Q: The target is poly(A) polymerase from Lachnospiraceae, possibly a single domain of it.

Target sequence: MKLKKGVDIMEFIKGIKTCKGDVFFESPEDKIDLKSALSQYVFISILSNKKLMESGGIHCENPEDFRNLEAYLE

Starting antibody Fv, numbered sequentially along each chain: VH: QVQLQESGPGLVKPSETLSLTCSVSGASILYRFWIWIRQPAGKGLEWIGRFLYNVLRSYNPSLRSRVTMSVDTSKNQFSLKLTSVTAADTAVYYCARISHYSSSGPGIDYWGQGTLVTVSS VL: DIQMTQSPATLSASVGDRVSITCRASQSIGDELAWYQQKPGKAPKLLIYKASTLQSGVPSRFSGSGSGSEFTLTISSLQPDDFAIYYCQQVDDDSETFGQGTKVEIK

In silico complex, binder last:
């Protein structure tokens, strides 16, 4: 699942807080824990890099958590 | 194949400024936390400061007033300055990477080899 | 502000022994604890992160346990390569505090 273009990042992070399971940004090189405060800083730092963002996607350990995030994902 | 290498003067006079540079190869300094750590001879490890470029900086409170960290993204290097040094600042200085979000999890996974800085007249 | 206290300061042991090192935090840190090994003249090496997760390439005789404020590093069968100094480290969003170190030496 990919993050939609023009997403309000603050609303996306609020949506992650409502998830029951872990949520990651996964790429071939990295797995970023989006529920961790330090990890969120790392994720925010890569948002301006289109190539890195296109190389990975959002992954929910609990599939039902995609309901909380579907407004932000494509 | 991430490699870190510290460089700078090995001898610094009291009251002057200690300056070190970390050169990073095999990975970008962007999008990761980096940390400076020191170790006096026969003593334990002491963190100095930690940063995520353009986002966040944190410092050891005992050193905060004397520490400056900077980044040169074009050279893939970051630097440490420690002002007003005394003999107590004599130590091996390490630059290192914090792996908070890779498959390794949180921890300092890549270290430079360390460089001895002696504060002496 | 968090202080990390290791015990013992020095541990004398023989090859094949089971040894344990304790690290205590001055306040709860959950599971945000790492363990490092350091040999003379070399940089520290990450052994364990998140209190109990073994770093890739580290032998399975190393293990970590604990949560909250008390943590243990265990070497199940000490090898000659394991005589070194061991450090715990608290990691959180504010600080990176190390313990004082524990030297494991030949008895």
């Amino acid at each position: 699942m990919k993050l939609k273009k023009g997403v309000d990042i603050m609303e996306f992070i609020k949506g992650i807080k409502t998830c029951k399971g872990d949520v990651f940004f996964e790429s071939p090189e990295d797995k970023i824990d989006l529920k961790s405060a330090l990890s969120q800083y790392v994720f925010i730092s890569i948002l301006s890099n289109k190539k890195l963002m296109e190389s990975g996607g959002i992954h929910c350990e609990n599939p039902e958590d995609f309901r909380n995030l579907e407004a932000y994902l494509e | 194949q991430v490699q870190l290498q510290e460089s700078g003067p090995g001898l610094v006079k009291p009251s002057e400024t200690l300056s070190l540079t970390c050169s990073v190869s095999g990975a970008s300094i962007l999008y990761r936390f980096w940390i400076w750590i020191r170790q006096p001879a026969g003593k334990g490890l002491e963190w100095i400061g930690r940063f995520l470029y353009n986002v966040l900086r944190s410092y050891n409170p005992s050193l905060r007033s004397r520490v400056t960290m900077s980044v040169d993204t074009s050279k893939n290097q970051f630097s440490l300055k420690l002002t007003s040094v005394t003999a107590a600042d004599t130590a091996v200085y390490y630059c290192a990477r914090i792996s908070h979000y890779s498959s390794s999890g949180p921890g300092i996974d890549y270290w430079g080899q360390g460089t001895l800085v002696t504060v002496s007249s | 502000d968090i202080q990390m206290t290791q015990s013992p300061a020095t541990l004398s042991a023989s090859v094949g022994d089971r040894v344990s090192i304790t690290c205590r935090a001055s306040q709860s840190i959950g599971d945000e604890l790492a363990w490092y090994q350091q040999k003379p003249g070399k940089a520290p090496k990450l052994l364990i992160y998140k209190a109990s997760t073994l770093q890739s390439g580290v032998p399975s005789r190393f293990s970590g346990s604990g949560s909250g404020s008390e943590f243990t590093l265990t070497i199940s069968s000490l090898q000659p390569d394991d005589f070194a100094i061991y450090y715990c480290q608290q990691v959180d969003d504010d600080s990176e505090t190390f313990g004082q170190g524990t030297k494991v030496e030949i008895k």

All structures and binding outcomes here are computed predictions, and none has been measured.

What does heavy-chain Y31N + Y101L do?

A: Predicted affinity is essentially unchanged, so the starting design remains the reference. There, Y31 in CDR-H1 lies against target S45, I46 and L52 and hydrogen-bonds to N49, while Y101 in CDR-H3 makes a backbone hydrogen bond with target K31. The mutant cannot be placed reliably, so contacts do not explain the tie.

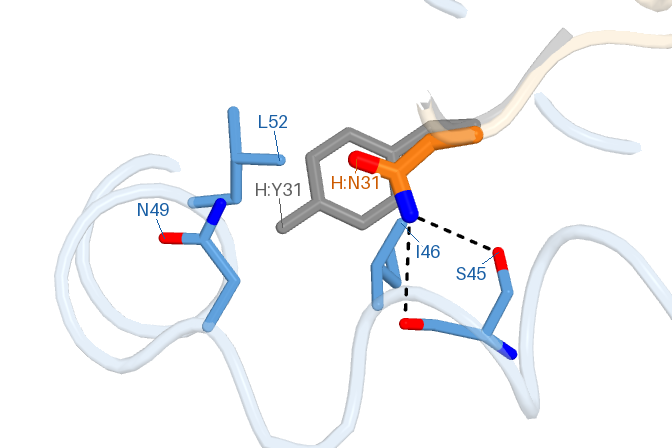
Heavy-chain Y31N near target S45, I46, N49 and L52, with the old side chain gray, the new one orange and target residues blue. In every panel, a dashed line is a polar contact in that particular model; some don't hold up in repeat predictions, and the text doesn't count them.

Q: What about heavy-chain L52D?

A: The mutant underperforms in silico and is dropped. This CDR-H2 leucine rests on Y41 and V42 of a target helix. No dependable pose emerges with aspartate, but a charge probably suits that nonpolar patch poorly.

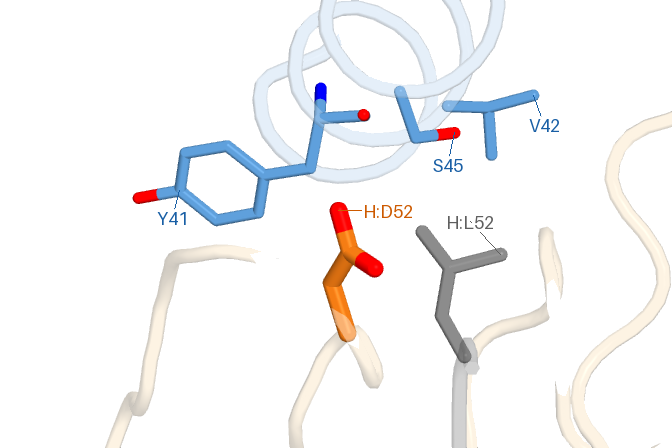
Heavy-chain L52D beside target Y41, V42 and S45.

Q: And heavy-chain R50E + S102N?

A: Predicted affinity decreases, and neither mutation is kept. R50 in CDR-H2 only grazes target L38, as S102 in CDR-H3 does target K31. Such light contacts, and an uncertain mutant pose, leave the cause open.

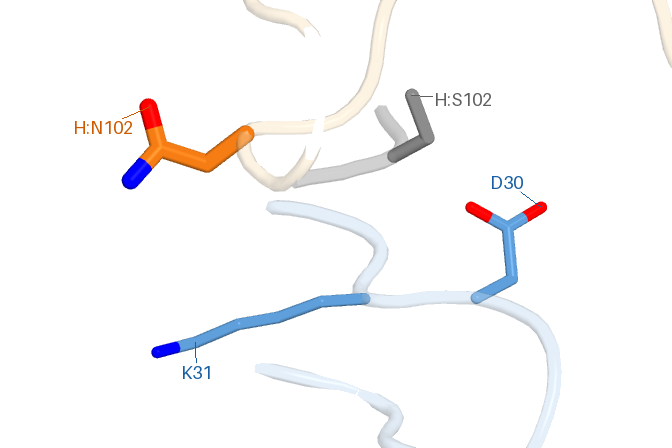
Heavy-chain S102N near target D30 and K31, with the mutant overlaid on the reference pose.

Q: How does heavy-chain Y101R + S102P fare?

A: Predicted affinity increases greatly, making this the new reference. R101 forms a salt bridge with target D30, replacing the tyrosine's backbone bond to K31. P102 nestles against target F24, K31 and D33, where serine hardly made contact. Neighboring heavy-chain H100 now leans on target D30 and uses its backbone to hydrogen-bond with D33 and S39. Proline may stiffen the loop into a shape that fits the target's strand, though the credit belongs to the pair.

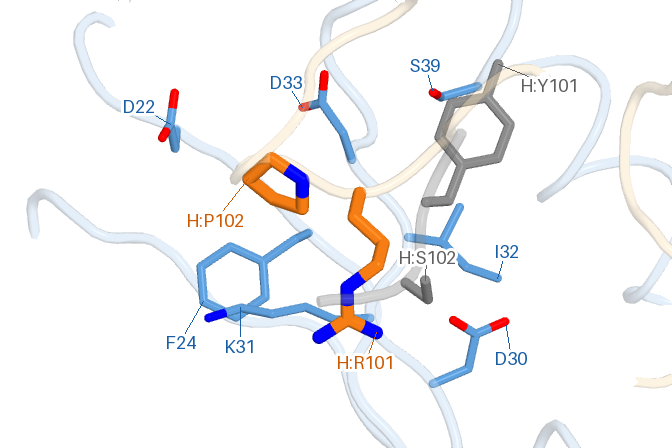
Heavy-chain Y101R + S102P with target F24, D30, K31, D33 and S39.

Q: What happens with heavy-chain L56F + light-chain E96K?

A: The predicted effect is strongly negative, so the reference stands. L56 in CDR-H2 sits against target Y41, and E96 in CDR-L3 brushes target L38. The mutant has no trustworthy pose, and either the added bulk or the reversed charge could be responsible.

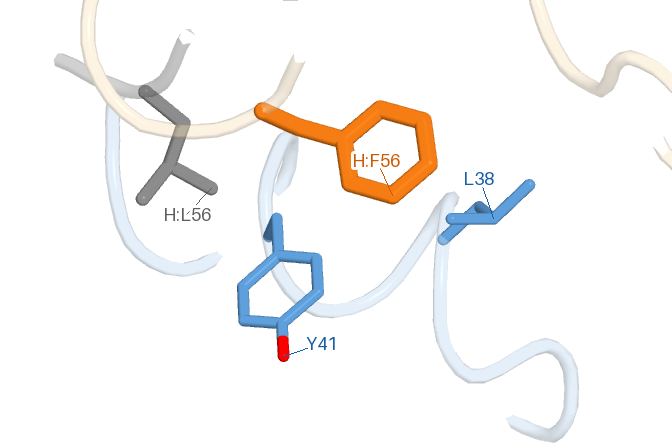
Heavy-chain L56F near target L38 and Y41.

Q: What does heavy-chain R57E do?

A: The predicted effect is neutral, and it is not adopted. Neither residue at this CDR-H2 position makes lasting contact with the target. Elsewhere, heavy-chain L52 and V55 settle against target S45, and R101 hydrogen-bonds to the backbone of target E29, while H100 and P102 lose their contacts with target D33. These shifts may cancel out.

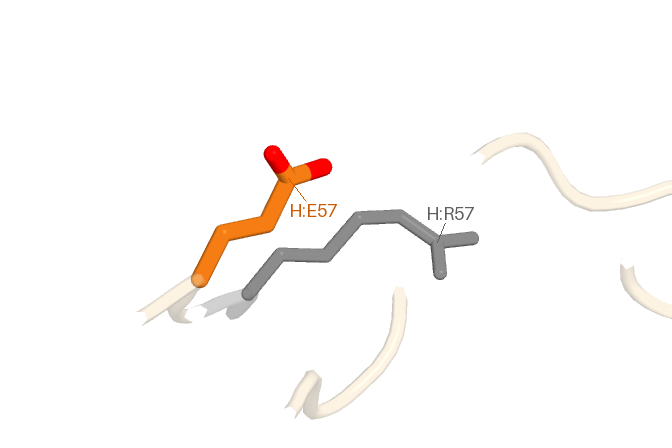
Heavy-chain R57E, with no target residue close enough to draw.

Q: And heavy-chain L56V + S99A + R101Y?

A: This mutant underperforms in silico and is set aside. V56 still meets target Y41, while A99 in CDR-H3 gives up a faint contact with target S39. Y101 lies against target K31 and D33 but cannot make arginine's salt bridge to D30. H100 also loses its contact with D30 and its backbone bond to D33. In CDR-H2, L52 trades target V42 for S45, and V55 gains Y41 and S45. A weaker hold on D30 is a plausible cause, although no mutation is isolated.

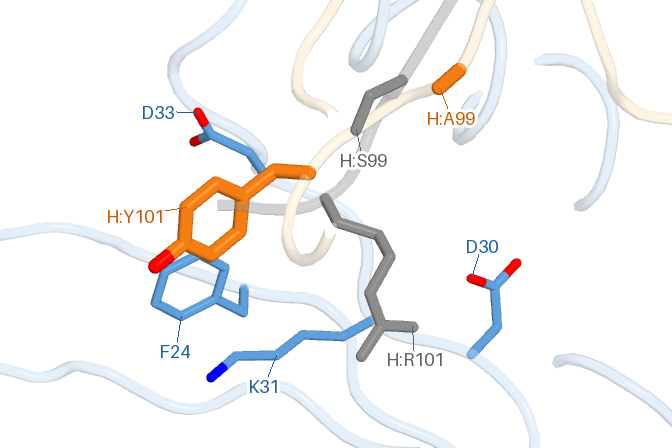
Heavy-chain R101Y + S99A with target F24, D30, K31 and D33.

Q: What about heavy-chain Y31M?

A: Predicted affinity decreases sharply, so tyrosine stays. In the reference, its ring covers target S45 and I46, and it hydrogen-bonds to N49. Methionine has neither ring nor hydroxyl, and yields no reliable pose. Those features probably matter here, though the earlier tie with Y31N + Y101L cautions against calling them indispensable in every background.

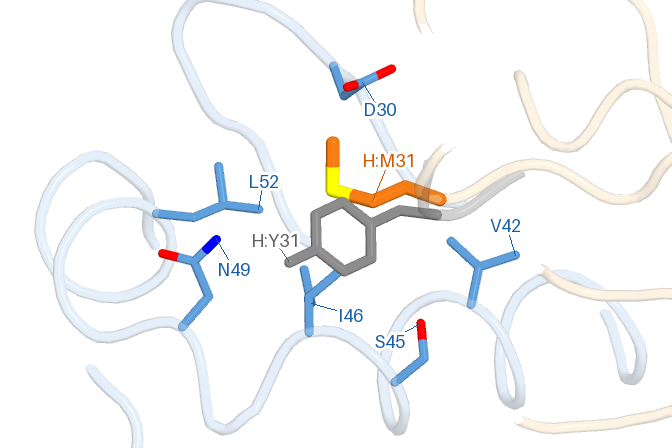
Heavy-chain Y31M near target S45, I46, N49 and L52.

Q: How does heavy-chain R32Y + V55H + R101H compare?

A: It outperforms the reference in silico and takes its place. Y32 in CDR-H1 and H101 each exchange a salt bridge to target D30 for a hydrogen bond, and H101 also rests on target K31. H55 has no persistent contact, where valine skimmed target S45. Light-chain K50 gains a salt bridge with target D33. D30 thus seems well served by hydrogen-bond donors other than arginine, but the three contributions cannot be separated.

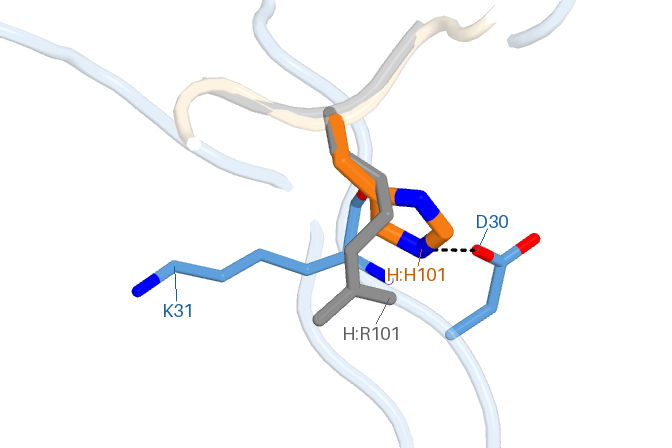
Heavy-chain R101H beside target D30 and K31.

Q: What does heavy-chain R57E do in this background?

A: The predicted effect is positive, and the mutant becomes the reference. Position 57 still makes no sustained target contact, but nearby H55 now lies against target S45. The benefit is presumably indirect, perhaps through the positioning of CDR-H2. The same mutation was neutral earlier, so its value depends on the surrounding sequence.

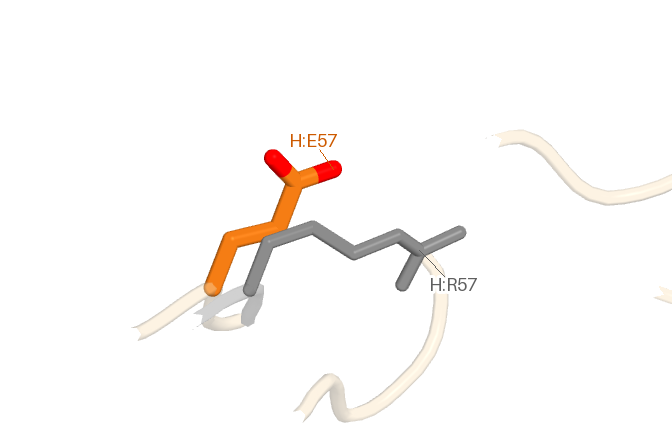
Heavy-chain R57E, with no target residue within drawing range.

Q: And heavy-chain Y31R + F33Y + P102V?

A: Predicted affinity decreases steeply, and all three are discarded. In the reference, Y31 engages target S45, I46, N49 and L52; F33 in CDR-H1 covers target L38, Y41 and V42; and P102 meets target F24 and K31. The mutant's placement is uncertain. Adding a charge and a hydroxyl to largely nonpolar contacts could be costly, as could losing proline's rigidity.

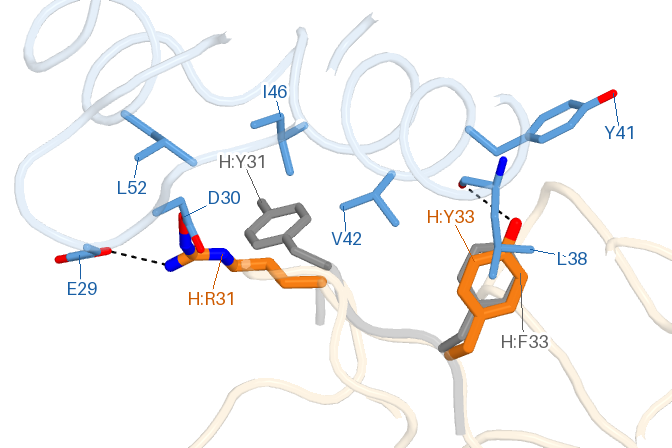
Heavy-chain Y31R + F33Y near target L38, Y41, V42, I46 and L52.

Q: What happens with heavy-chain L52F?

A: It underperforms in silico by a wide margin, so leucine is retained. Leucine contacts target Y41 and S45, whereas phenylalanine contacts V42 and S45. Heavy-chain Y31 and H55 both lose S45, suggesting that the larger ring displaces its neighbors. Together with L52D, this points to a need for both nonpolar character and moderate size.

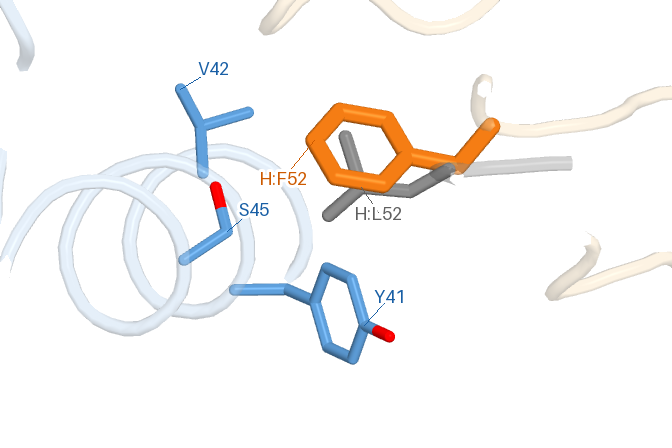
Heavy-chain L52F against target Y41, V42 and S45.

Q: What about heavy-chain I29L?

A: Predicted affinity holds about level, and the reference is unchanged. Neither isomer at this CDR-H1 position keeps contact with the target, which fits the lack of effect.

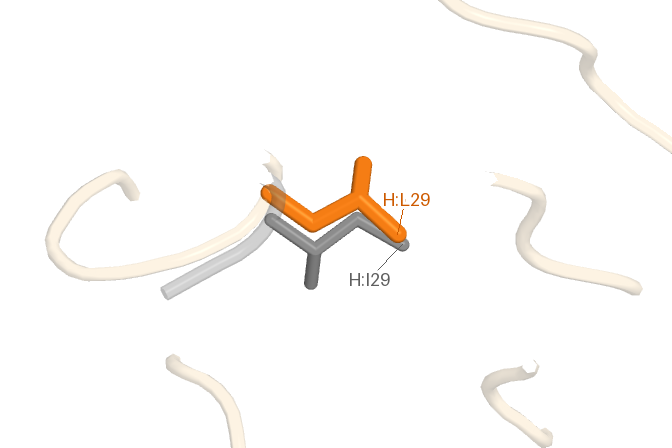
Heavy-chain I29L, with no target residue near enough to show.

Q: And light-chain D92G?

A: It performs on a par with the reference in silico and is not carried forward. Aspartate and glycine alike only graze target L38, so this CDR-L3 side chain appears to contribute little.

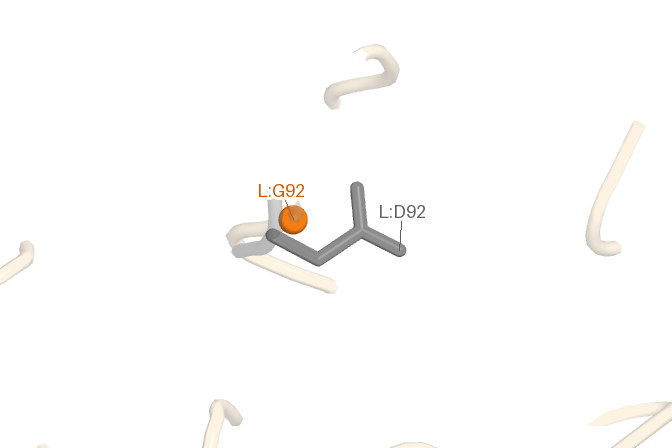
Light-chain D92G, with no target residue close enough to appear.

Q: How does heavy-chain L56V fare alone?

A: The predicted effect is negligible, and L56 stays. Valine preserves the contact with target Y41, so a smaller aliphatic side chain seems sufficient. This hints that the earlier loss with L56V + S99A + R101Y came from the other mutations, although the background differs.

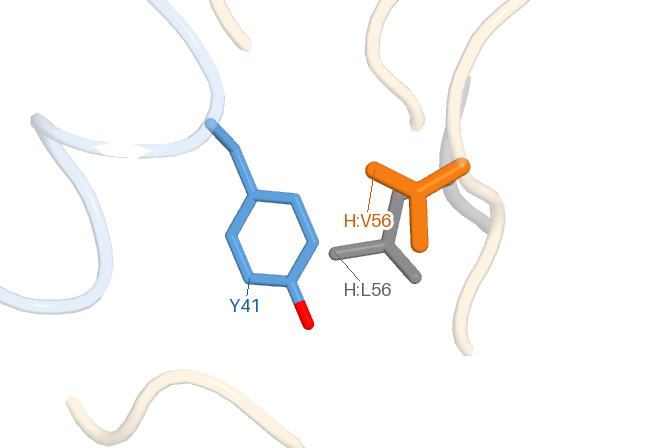
Heavy-chain L56V beside target Y41.

Q: What does heavy-chain H100W + light-chain D93W do?

A: The predicted effect is heavily negative, and neither is kept. H100 fits against target D30 and V42 and hydrogen-bonds to D30, while D93 in CDR-L3 touches target A37. No reliable pose emerges with the tryptophans. Either could be too bulky for its site.

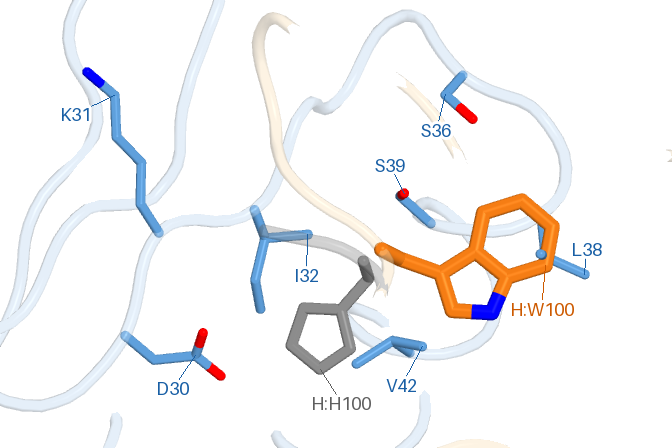
Heavy-chain H100W near target D30, S39 and V42, with the mutant overlaid on the reference pose.

Q: Which design comes out best overall?

A: The one carrying heavy-chain R32Y + V55H + R57E + Y101H + S102P, with the light chain unchanged. It far outperforms the starting design in silico, and its interface is predicted with confidence.

Final sequence: VH: QVQLQESGPGLVKPSETLSLTCSVSGASILYYFWIWIRQPAGKGLEWIGRFLYNHLESYNPSLRSRVTMSVDTSKNQFSLKLTSVTAADTAVYYCARISHHPSSGPGIDYWGQGTLVTVSS VL: DIQMTQSPATLSASVGDRVSITCRASQSIGDELAWYQQKPGKAPKLLIYKASTLQSGVPSRFSGSGSGSEFTLTISSLQPDDFAIYYCQQVDDDSETFGQGTKVEIK

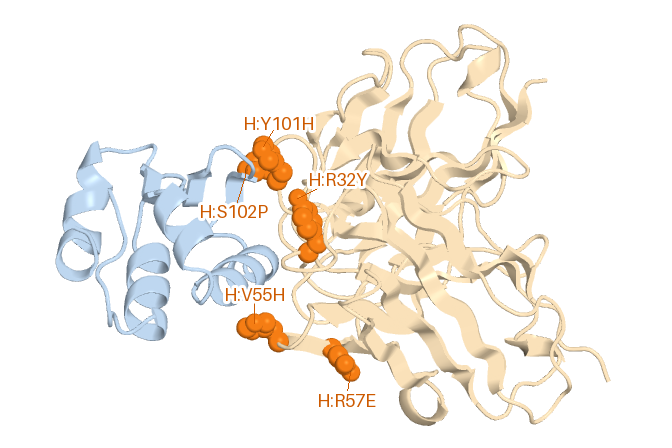
The whole final complex, with the target pale blue, the binder pale orange and side chains that differ from the start as orange spheres.

Q: What does this target want from a binder?

A: The predictions favor coverage of two adjoining surfaces. On the target's helical face, they favor heavy-chain tyrosine at 31 for S45, I46, N49 and L52, phenylalanine at 33 for L38, Y41 and V42, and aliphatic residues beside Y41: leucine at 52, and leucine or valine at 56. Heavy-chain H55 adds contact with target S45, apparently helped by glutamate at 57, and light-chain D93 touches target A37.

On the target's strands, they favor a hydrogen-bond donor for D30, supplied by heavy-chain H100, followed by H101 against target K31 and P102 against target F24 and K31.

They disfavor aspartate or phenylalanine at heavy-chain 52 and methionine at heavy-chain 31. Larger aromatics at heavy-chain 56 and 100 or light-chain 93 also warrant caution, though these appear only in combinations.